Mutating a minibinder against ribosome-associated factor Y

The target is ribosome-associated factor Y from Phyllobacteriaceae, or possibly one domain of it. The binding site takes in its first strand, the neighbouring face of its sheet, and the loop and glutamate-rich helix that follow that strand.

Target sequence: MSKLTIAYRNLDSSPAIEEQVAERFADLEKLGAHIESCDAVIEASDRRQVSGREFTVRLKIGVPGPDIEVERRIGRSEPAPDVNQAIREAFDVARRAILERKPR

Starting design, a 92-residue minibinder: ESFAERLRRRFGEAAELLRGPRALSVEAIERLIERLPEAARRAVARLFARLRRLPPATVVSVTVRIRRRTYTYTFIKDEDGNYGYALQITFN

Predicted structure:
Amino acid sequence: MSKLTIAYRNLDSSPAIEEQVAERFADLEKLGAHIESCDAVIEASDRRQVSGREFTVRLKIGVPGPDIEVERRIGRSEPAPDVNQAIREAFDVARRAILERKPR
Amino acid sequence: ESFAERLRRRFGEAAELLRGPRALSVEAIERLIERLPEAARRAVARLFARLRRLPPATVVSVTVRIRRRTYTYTFIKDEDGNYGYALQITFN
């Protein structure tokens, strides 16, 4: 049984964000690394600039041995900041970190 | 054990976001509740209404099973009366 904790800063939560995080965490669990927990923190910087906001996703993943800690910041000149991209990239980094710990 | 320490034990890394000057307004929380799954909306609304009547440094939670997941919705009122929100999902 694993537990995912999601918290937000400067960003309204939404069911779509929560479901994406939950689905990506469930995909990490399929890697067989005995994941016990994940603390996901999703932050938006500065609210004054709608097209220039940065998003940071931090993951702290409880596994046997040292925790896996990931931080991805997406601050782009894109017309629409994409928190979903920040989430995707954070979980991609976490996936690679988990796979690097597995024996071949 | 301080309120901050209790939050850290329960929420881990997320605890830092549940206290302090980053207060969610009542209106922001009401918008959040309106977007929750139907199965959770009424229970979470009652939970927040209860918290509004409770003293500072209080944590309230409600748990809802939706399909194969257990969702625990938590609101806090911190030492200064600021509101925080976190979601925990247990799989299985």

Every structure and binding outcome here comes from prediction, and none has been measured.

The binder's third strand pairs with the target's first, with backbone hydrogen bonds joining binder L87, I89 and F91 to target I6, L4 and S2. Its second helix lies across the target's sheet, and its third helix meets the target around S13 and P15. Each variant is made from, and compared with, the working design, meaning the best so far. Mutations always refer to the binder.

We begin with A43L/L87N/F91I, and my guess from the modelling is that it greatly weakens binding. Binder position 43, in the fourth helix, has no lasting contact with the target before or after. N87 keeps the backbone bond to target I6 and adds a hydrogen bond to target E18. The ring of binder F91 rests against target L4, A22 and F25, but isoleucine retains only F25 from that patch. Lost hydrophobic packing is a plausible cause, though this variant cannot separate the mutations.

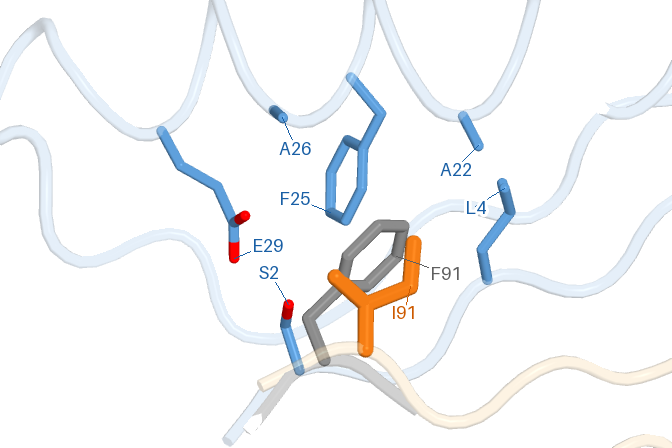
F91I is shown with the old side chain in gray, the new one in orange, and target residues including L4, A22 and F25 in blue. These views use one predicted model apiece and draw its polar contacts as dashes; the description keeps to bonds found in a majority of the models.

Applied alone to the starting design, F91I is predicted to be very detrimental to binding. The isoleucine now only grazes the target, and the backbone bond to target S2 is gone, as is a hydrogen bond from binder R35 to the backbone of target S13. A short, branched side chain apparently cannot span the space between the target's strand and helix as an aromatic ring does. F91 stays.

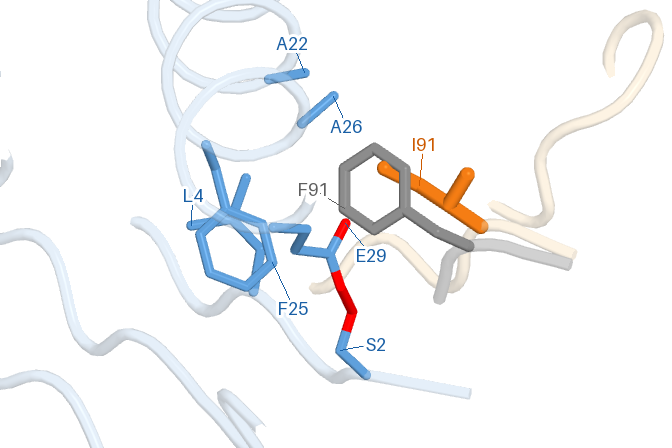
F91I is shown with target S2, L4, A22, F25, A26 and E29.

A14L/G20E/L47A is worth a look, because it improves predicted binding. In the binder's second helix, A14 merely brushes the sheet, whereas the longer leucine settles against target T5 and D39. In the following loop, E20 forms a salt bridge with target R9, where glycine had no lasting contact. Binder position 47 stays out of the interface, and binder R35 loses its bond to target S13. Better filling and a new charge pair could both help, but neither is tested alone. All three mutations enter the working design.

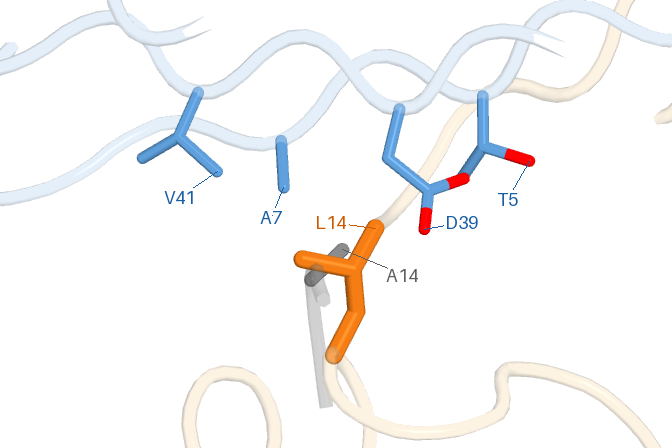
A14L is shown with target T5, A7, D39 and V41.

The L17E substitution reduces predicted affinity. Binder L17, in the second helix, lies against target R9 and V41. Glutamate still touches V41 and forms salt bridges with target R9 and R58, but binder E20 loses its own bridge to R9. The new carboxylate may simply take over a partner that was already engaged, while paying to shed water beside a valine. New salt bridges need not add up to a net gain.

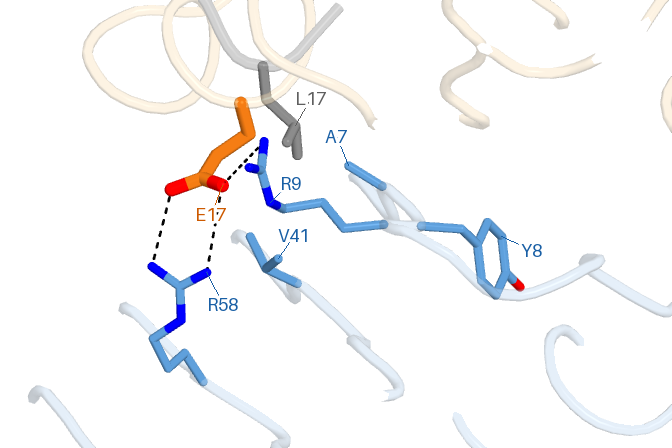
L17E is shown with target A7, Y8, R9, V41 and R58.

For L17F/R31K/Q88V, the computed call is worse. F17 touches target R9 and V41 as leucine did. In the third helix, K31 fails to keep arginine's salt bridge with target D12, and in the pairing strand V88 still meets target K3 and T5 but loses glutamine's hydrogen bond to T5. Target R9 also loses binder E20 as a partner and finds the like-charged binder R22 beside it. Any of these changes could contribute.

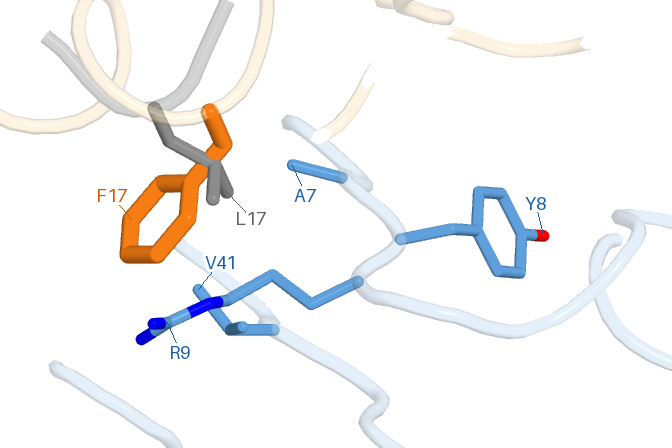
L17F is shown with target A7, Y8, R9 and V41.

If we introduce R69P, we can expect much looser binding. R69 reaches from the binder's second strand to form a salt bridge with E19 on the target's helix. Proline offers no such contact, and binder Y85 also slips away from target S13. Because proline lacks a backbone NH and fits poorly within strands, it may distort the binder's sheet as well as removing the charge.

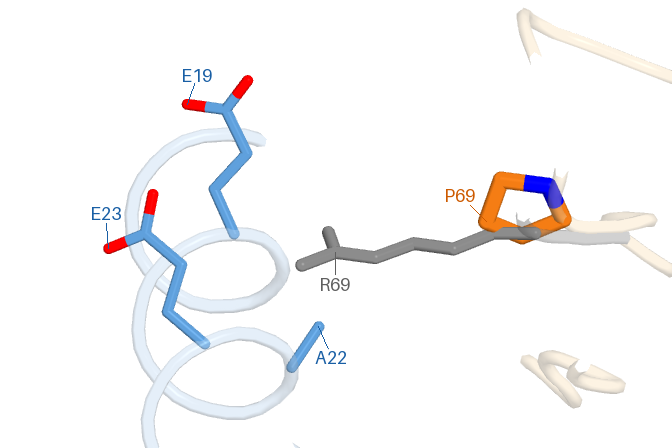
R69P is shown with target E19, A22 and E23.

My guess from the prediction is that R31I weakens binding. Binder R31 pairs with D12 in the target's loop, and isoleucine gives up that salt bridge with nothing in return. Lysine also failed to hold the bridge in the earlier combined variant, which suggests that arginine's reach and broad charged tip matter along with its charge.

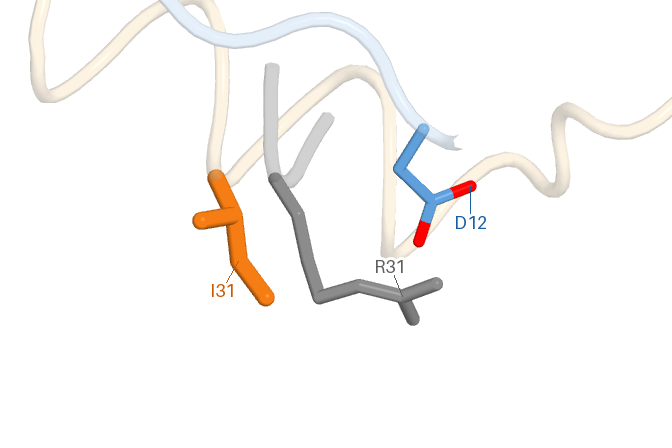
R31I is shown with target D12.

Applied to the working design, Q88L is predicted to be detrimental to binding. Binder Q88 lies across from target K3 and T5 and hydrogen bonds to the threonine. Leucine keeps only the contact with K3. Like valine before it, it has no polar group to offer T5, so this position seems to call for hydrogen bonding more than hydrophobic bulk.

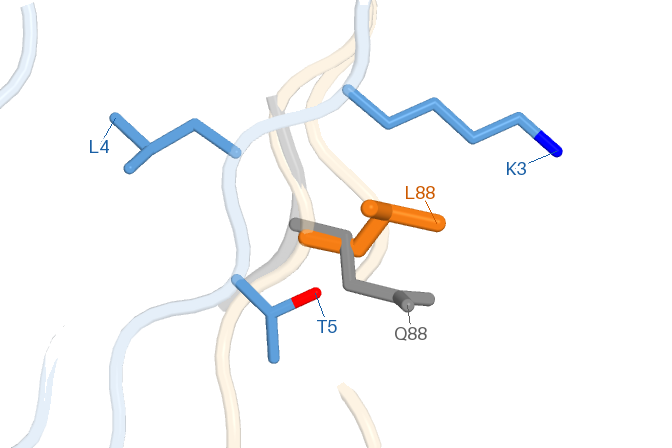
Q88L is shown with target K3, L4 and T5.

E13L is worth a look, because it severely impairs predicted binding. Binder E13, in the second helix, forms a salt bridge with target K60. Leucine makes only glancing contact with target D39 and K60, and binder L17 loses its hold on target R9. The charge pair probably helps to position this helix on the sheet, which would explain why its loss is felt a turn away.

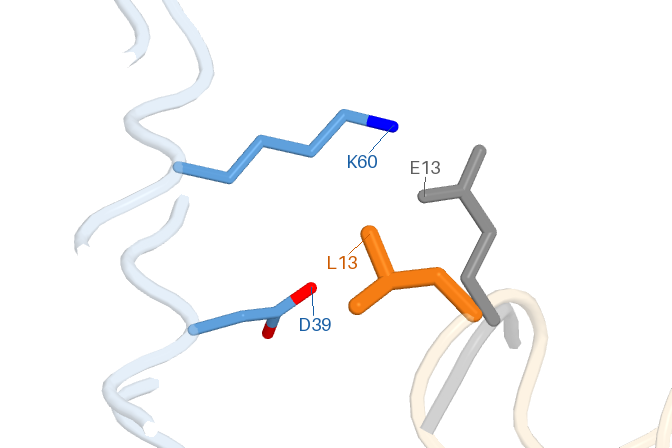
E13L is shown with target D39 and K60.

The L14R substitution sharply reduces modelled affinity. Where binder L14 rests on target T5 and D39, arginine makes hydrogen bonds to target T5 and S37 and a salt bridge with D39. That looks attractive locally, but binder L17 shifts from target R9 and V41 onto T5 and D39, and binder Y85 leaves target S13. The likely lesson is that accommodating a long, charged side chain here pushes the helix out of a better position.

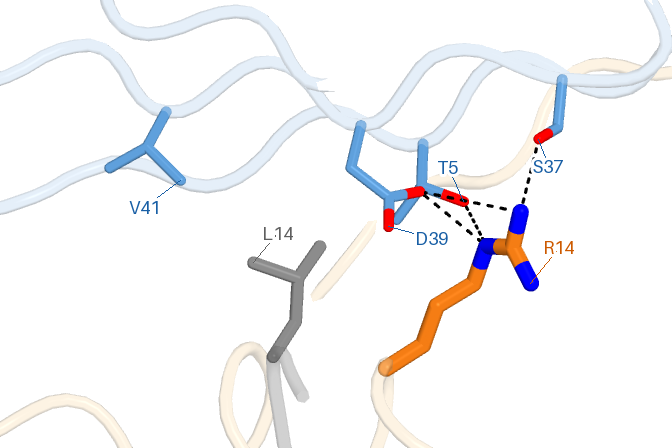
L14R is shown with target T5, S37, D39 and V41.

For I89M, the computed call is far worse. Binder I89 meets target L4 through both its backbone and its side chain. Methionine preserves these contacts and also reaches target I6 and A22, while binder Y85 loses touch with target S13. The contacts do not readily explain so large a drop. One possibility is that the rigid, strand-favoring isoleucine supports the pairing better than flexible methionine.

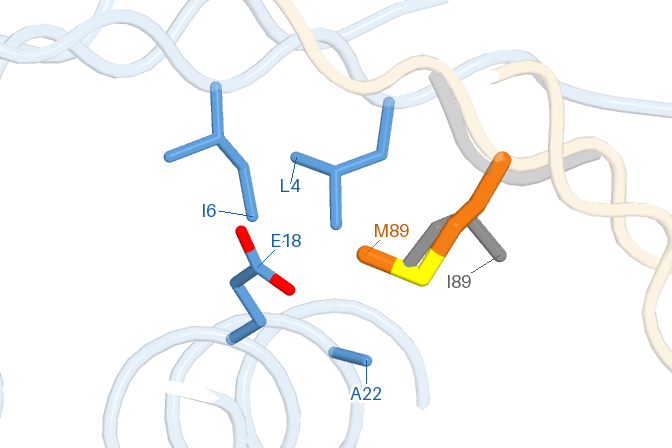
I89M is shown with target L4, I6, E18 and A22.

If we introduce R69N, we can expect looser binding. Asparagine is short and neutral, so the salt bridge to target E19 disappears, and binder F91 also loses contact with target A22. Both replacements of R69 fare poorly, pointing to the value of a positive charge facing this acidic helix. The steeper drop with proline is consistent with an added cost to the backbone.

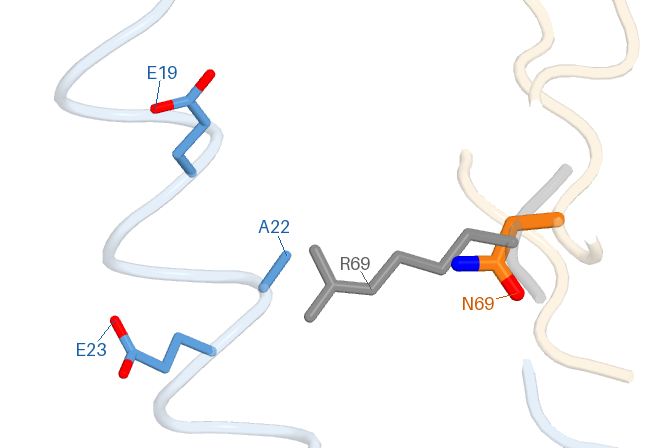
R69N is shown with target E19, A22 and E23.

My guess from the modelling is that A43R/Y85F/Q88E greatly weakens binding. Binder position 43 again stays clear of the target. Binder Y85, in the pairing strand, leans on target S13 and hydrogen bonds to target E18, whereas phenylalanine, lacking the hydroxyl, only skims target Y8 and S13. E88 gains a salt bridge with target K3 but no longer hydrogen bonds to target T5. The lost hydrogen bonds are reasonable suspects, although their separate costs are unknown.

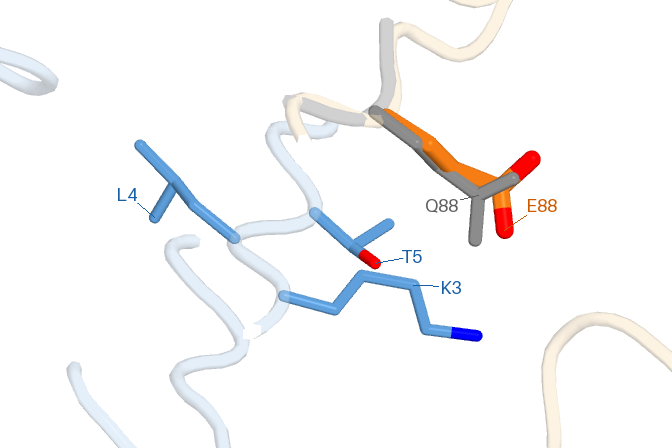
Q88E is shown with target K3, L4 and T5.

Applied to the working design, P21S/T63S/Y85S is predicted to be very detrimental to binding. Binder positions 21, in a loop, and 63, in the first strand, have no lasting target contact in either form. S85 has a hydroxyl but appears too short to use it, losing tyrosine's contacts with target S13 and E18. Binder L14 also leaves target D39, binder E13 approaches that same negative residue, and binder Q88 loses its bond to target T5. Y85S is the likeliest cause, but it is not isolated here.

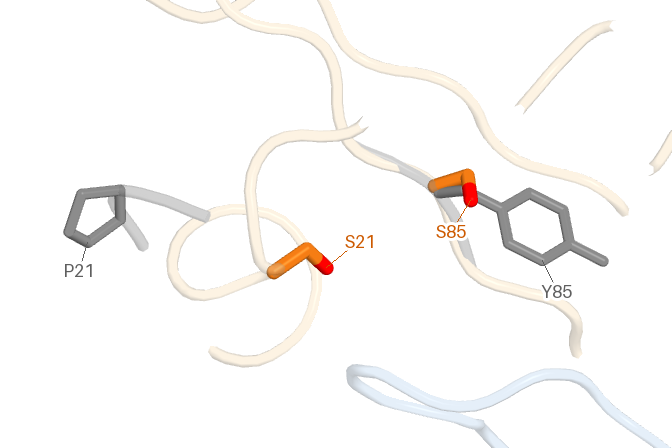
Y85S and P21S are shown with the old binder laid onto the new pose and no target residue near enough to draw.

R35E is worth a look, because it improves predicted binding. Binder R35, in the third helix, rests on target P15 and no longer has its original bond to target S13. Glutamate keeps the P15 contact, and binder L32 now reaches that proline too. No salt bridge appears, so the contacts do not explain why a reversed charge should suit, but the helix may sit more snugly. R35E joins the working design.

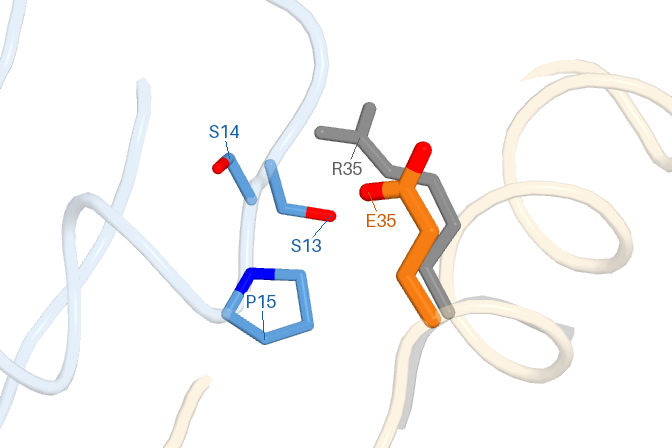
R35E is shown with target S13, S14 and P15.

The L32Y substitution enhances predicted affinity. Binder L32 touches target S13 and P15, while tyrosine spreads over S13, S14, P15 and E18 and hydrogen bonds to E18. Aromatic rings sit well against proline, and the hydroxyl suits a carboxylate. These gains seem to outweigh the loss of binder Y71's hydrogen bond to target E19 and of binder Y85's packing against E18, to which it remains hydrogen bonded. L32Y is carried forward.

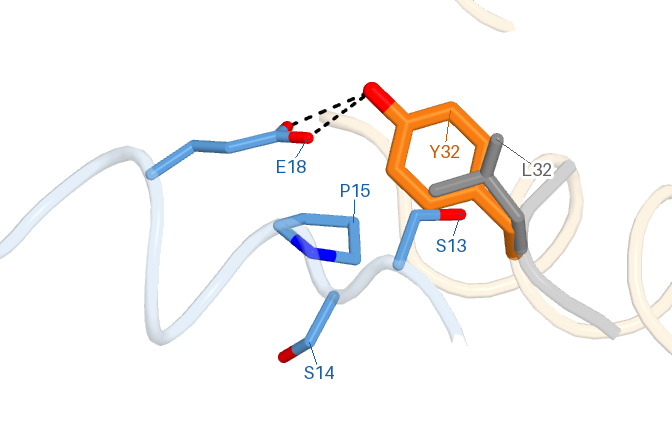
L32Y is shown with target S13, S14, P15 and E18.

For P21S, the computed call is no real difference. Neither proline nor serine in this binder loop holds on to the target, and binder L17 loses a contact with target A7 at little apparent cost. This suggests that P21S was not behind the earlier drop with T63S and Y85S, although the background has since changed. The working design keeps P21.

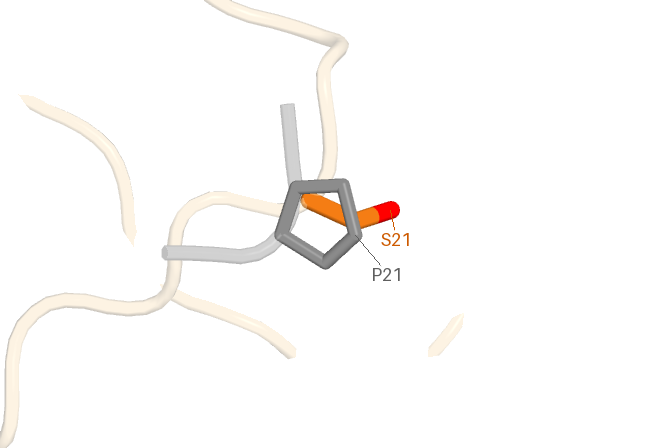
P21S is shown with no target residue near enough to draw.

The best design overall carries A14L/G20E/L32Y/R35E/L47A. It is predicted to bind far better than the start, and its interface is modelled with confidence.

Final sequence: ESFAERLRRRFGELAELLREPRALSVEAIERYIEELPEAARRAVARAFARLRRLPPATVVSVTVRIRRRTYTYTFIKDEDGNYGYALQITFN

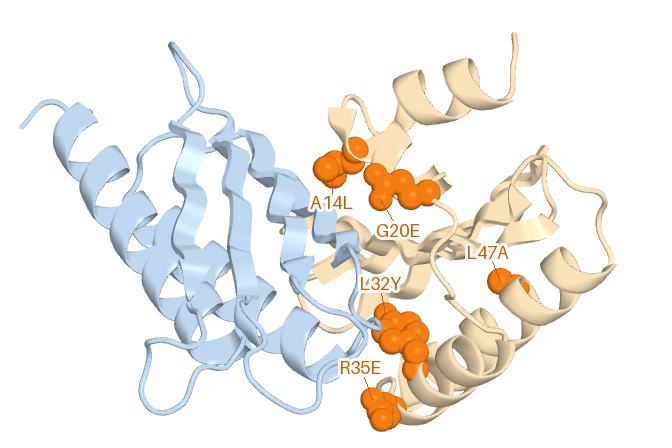
The final complex is shown with the target in pale blue, the binder in pale orange, and side chains that differ from the start as orange spheres.

For this target, the predictions favor a binder strand paired with target S2, L4 and I6. That strand does best with an aromatic ring at position 91 for the patch of target L4, A22 and F25, isoleucine at 89, and glutamine at 88 to hydrogen bond with target T5. Tyrosines at binder positions 85 and 32 both bond to target E18, and the latter also covers target S13 through P15. Over the sheet, leucines at binder positions 14 and 17 are preferred. Around these contacts sit complementary charges, with binder E13, E20, R31 and R69 facing target K60, R9, D12 and E19 respectively.

The predictions argue against removing those charge pairs, shrinking binder F91, stripping the polar groups from Y85 or Q88, or putting proline in the second strand. They also disfavor charged residues at binder positions 14 and 17 and methionine at 89, each of which makes new contacts while disturbing existing ones.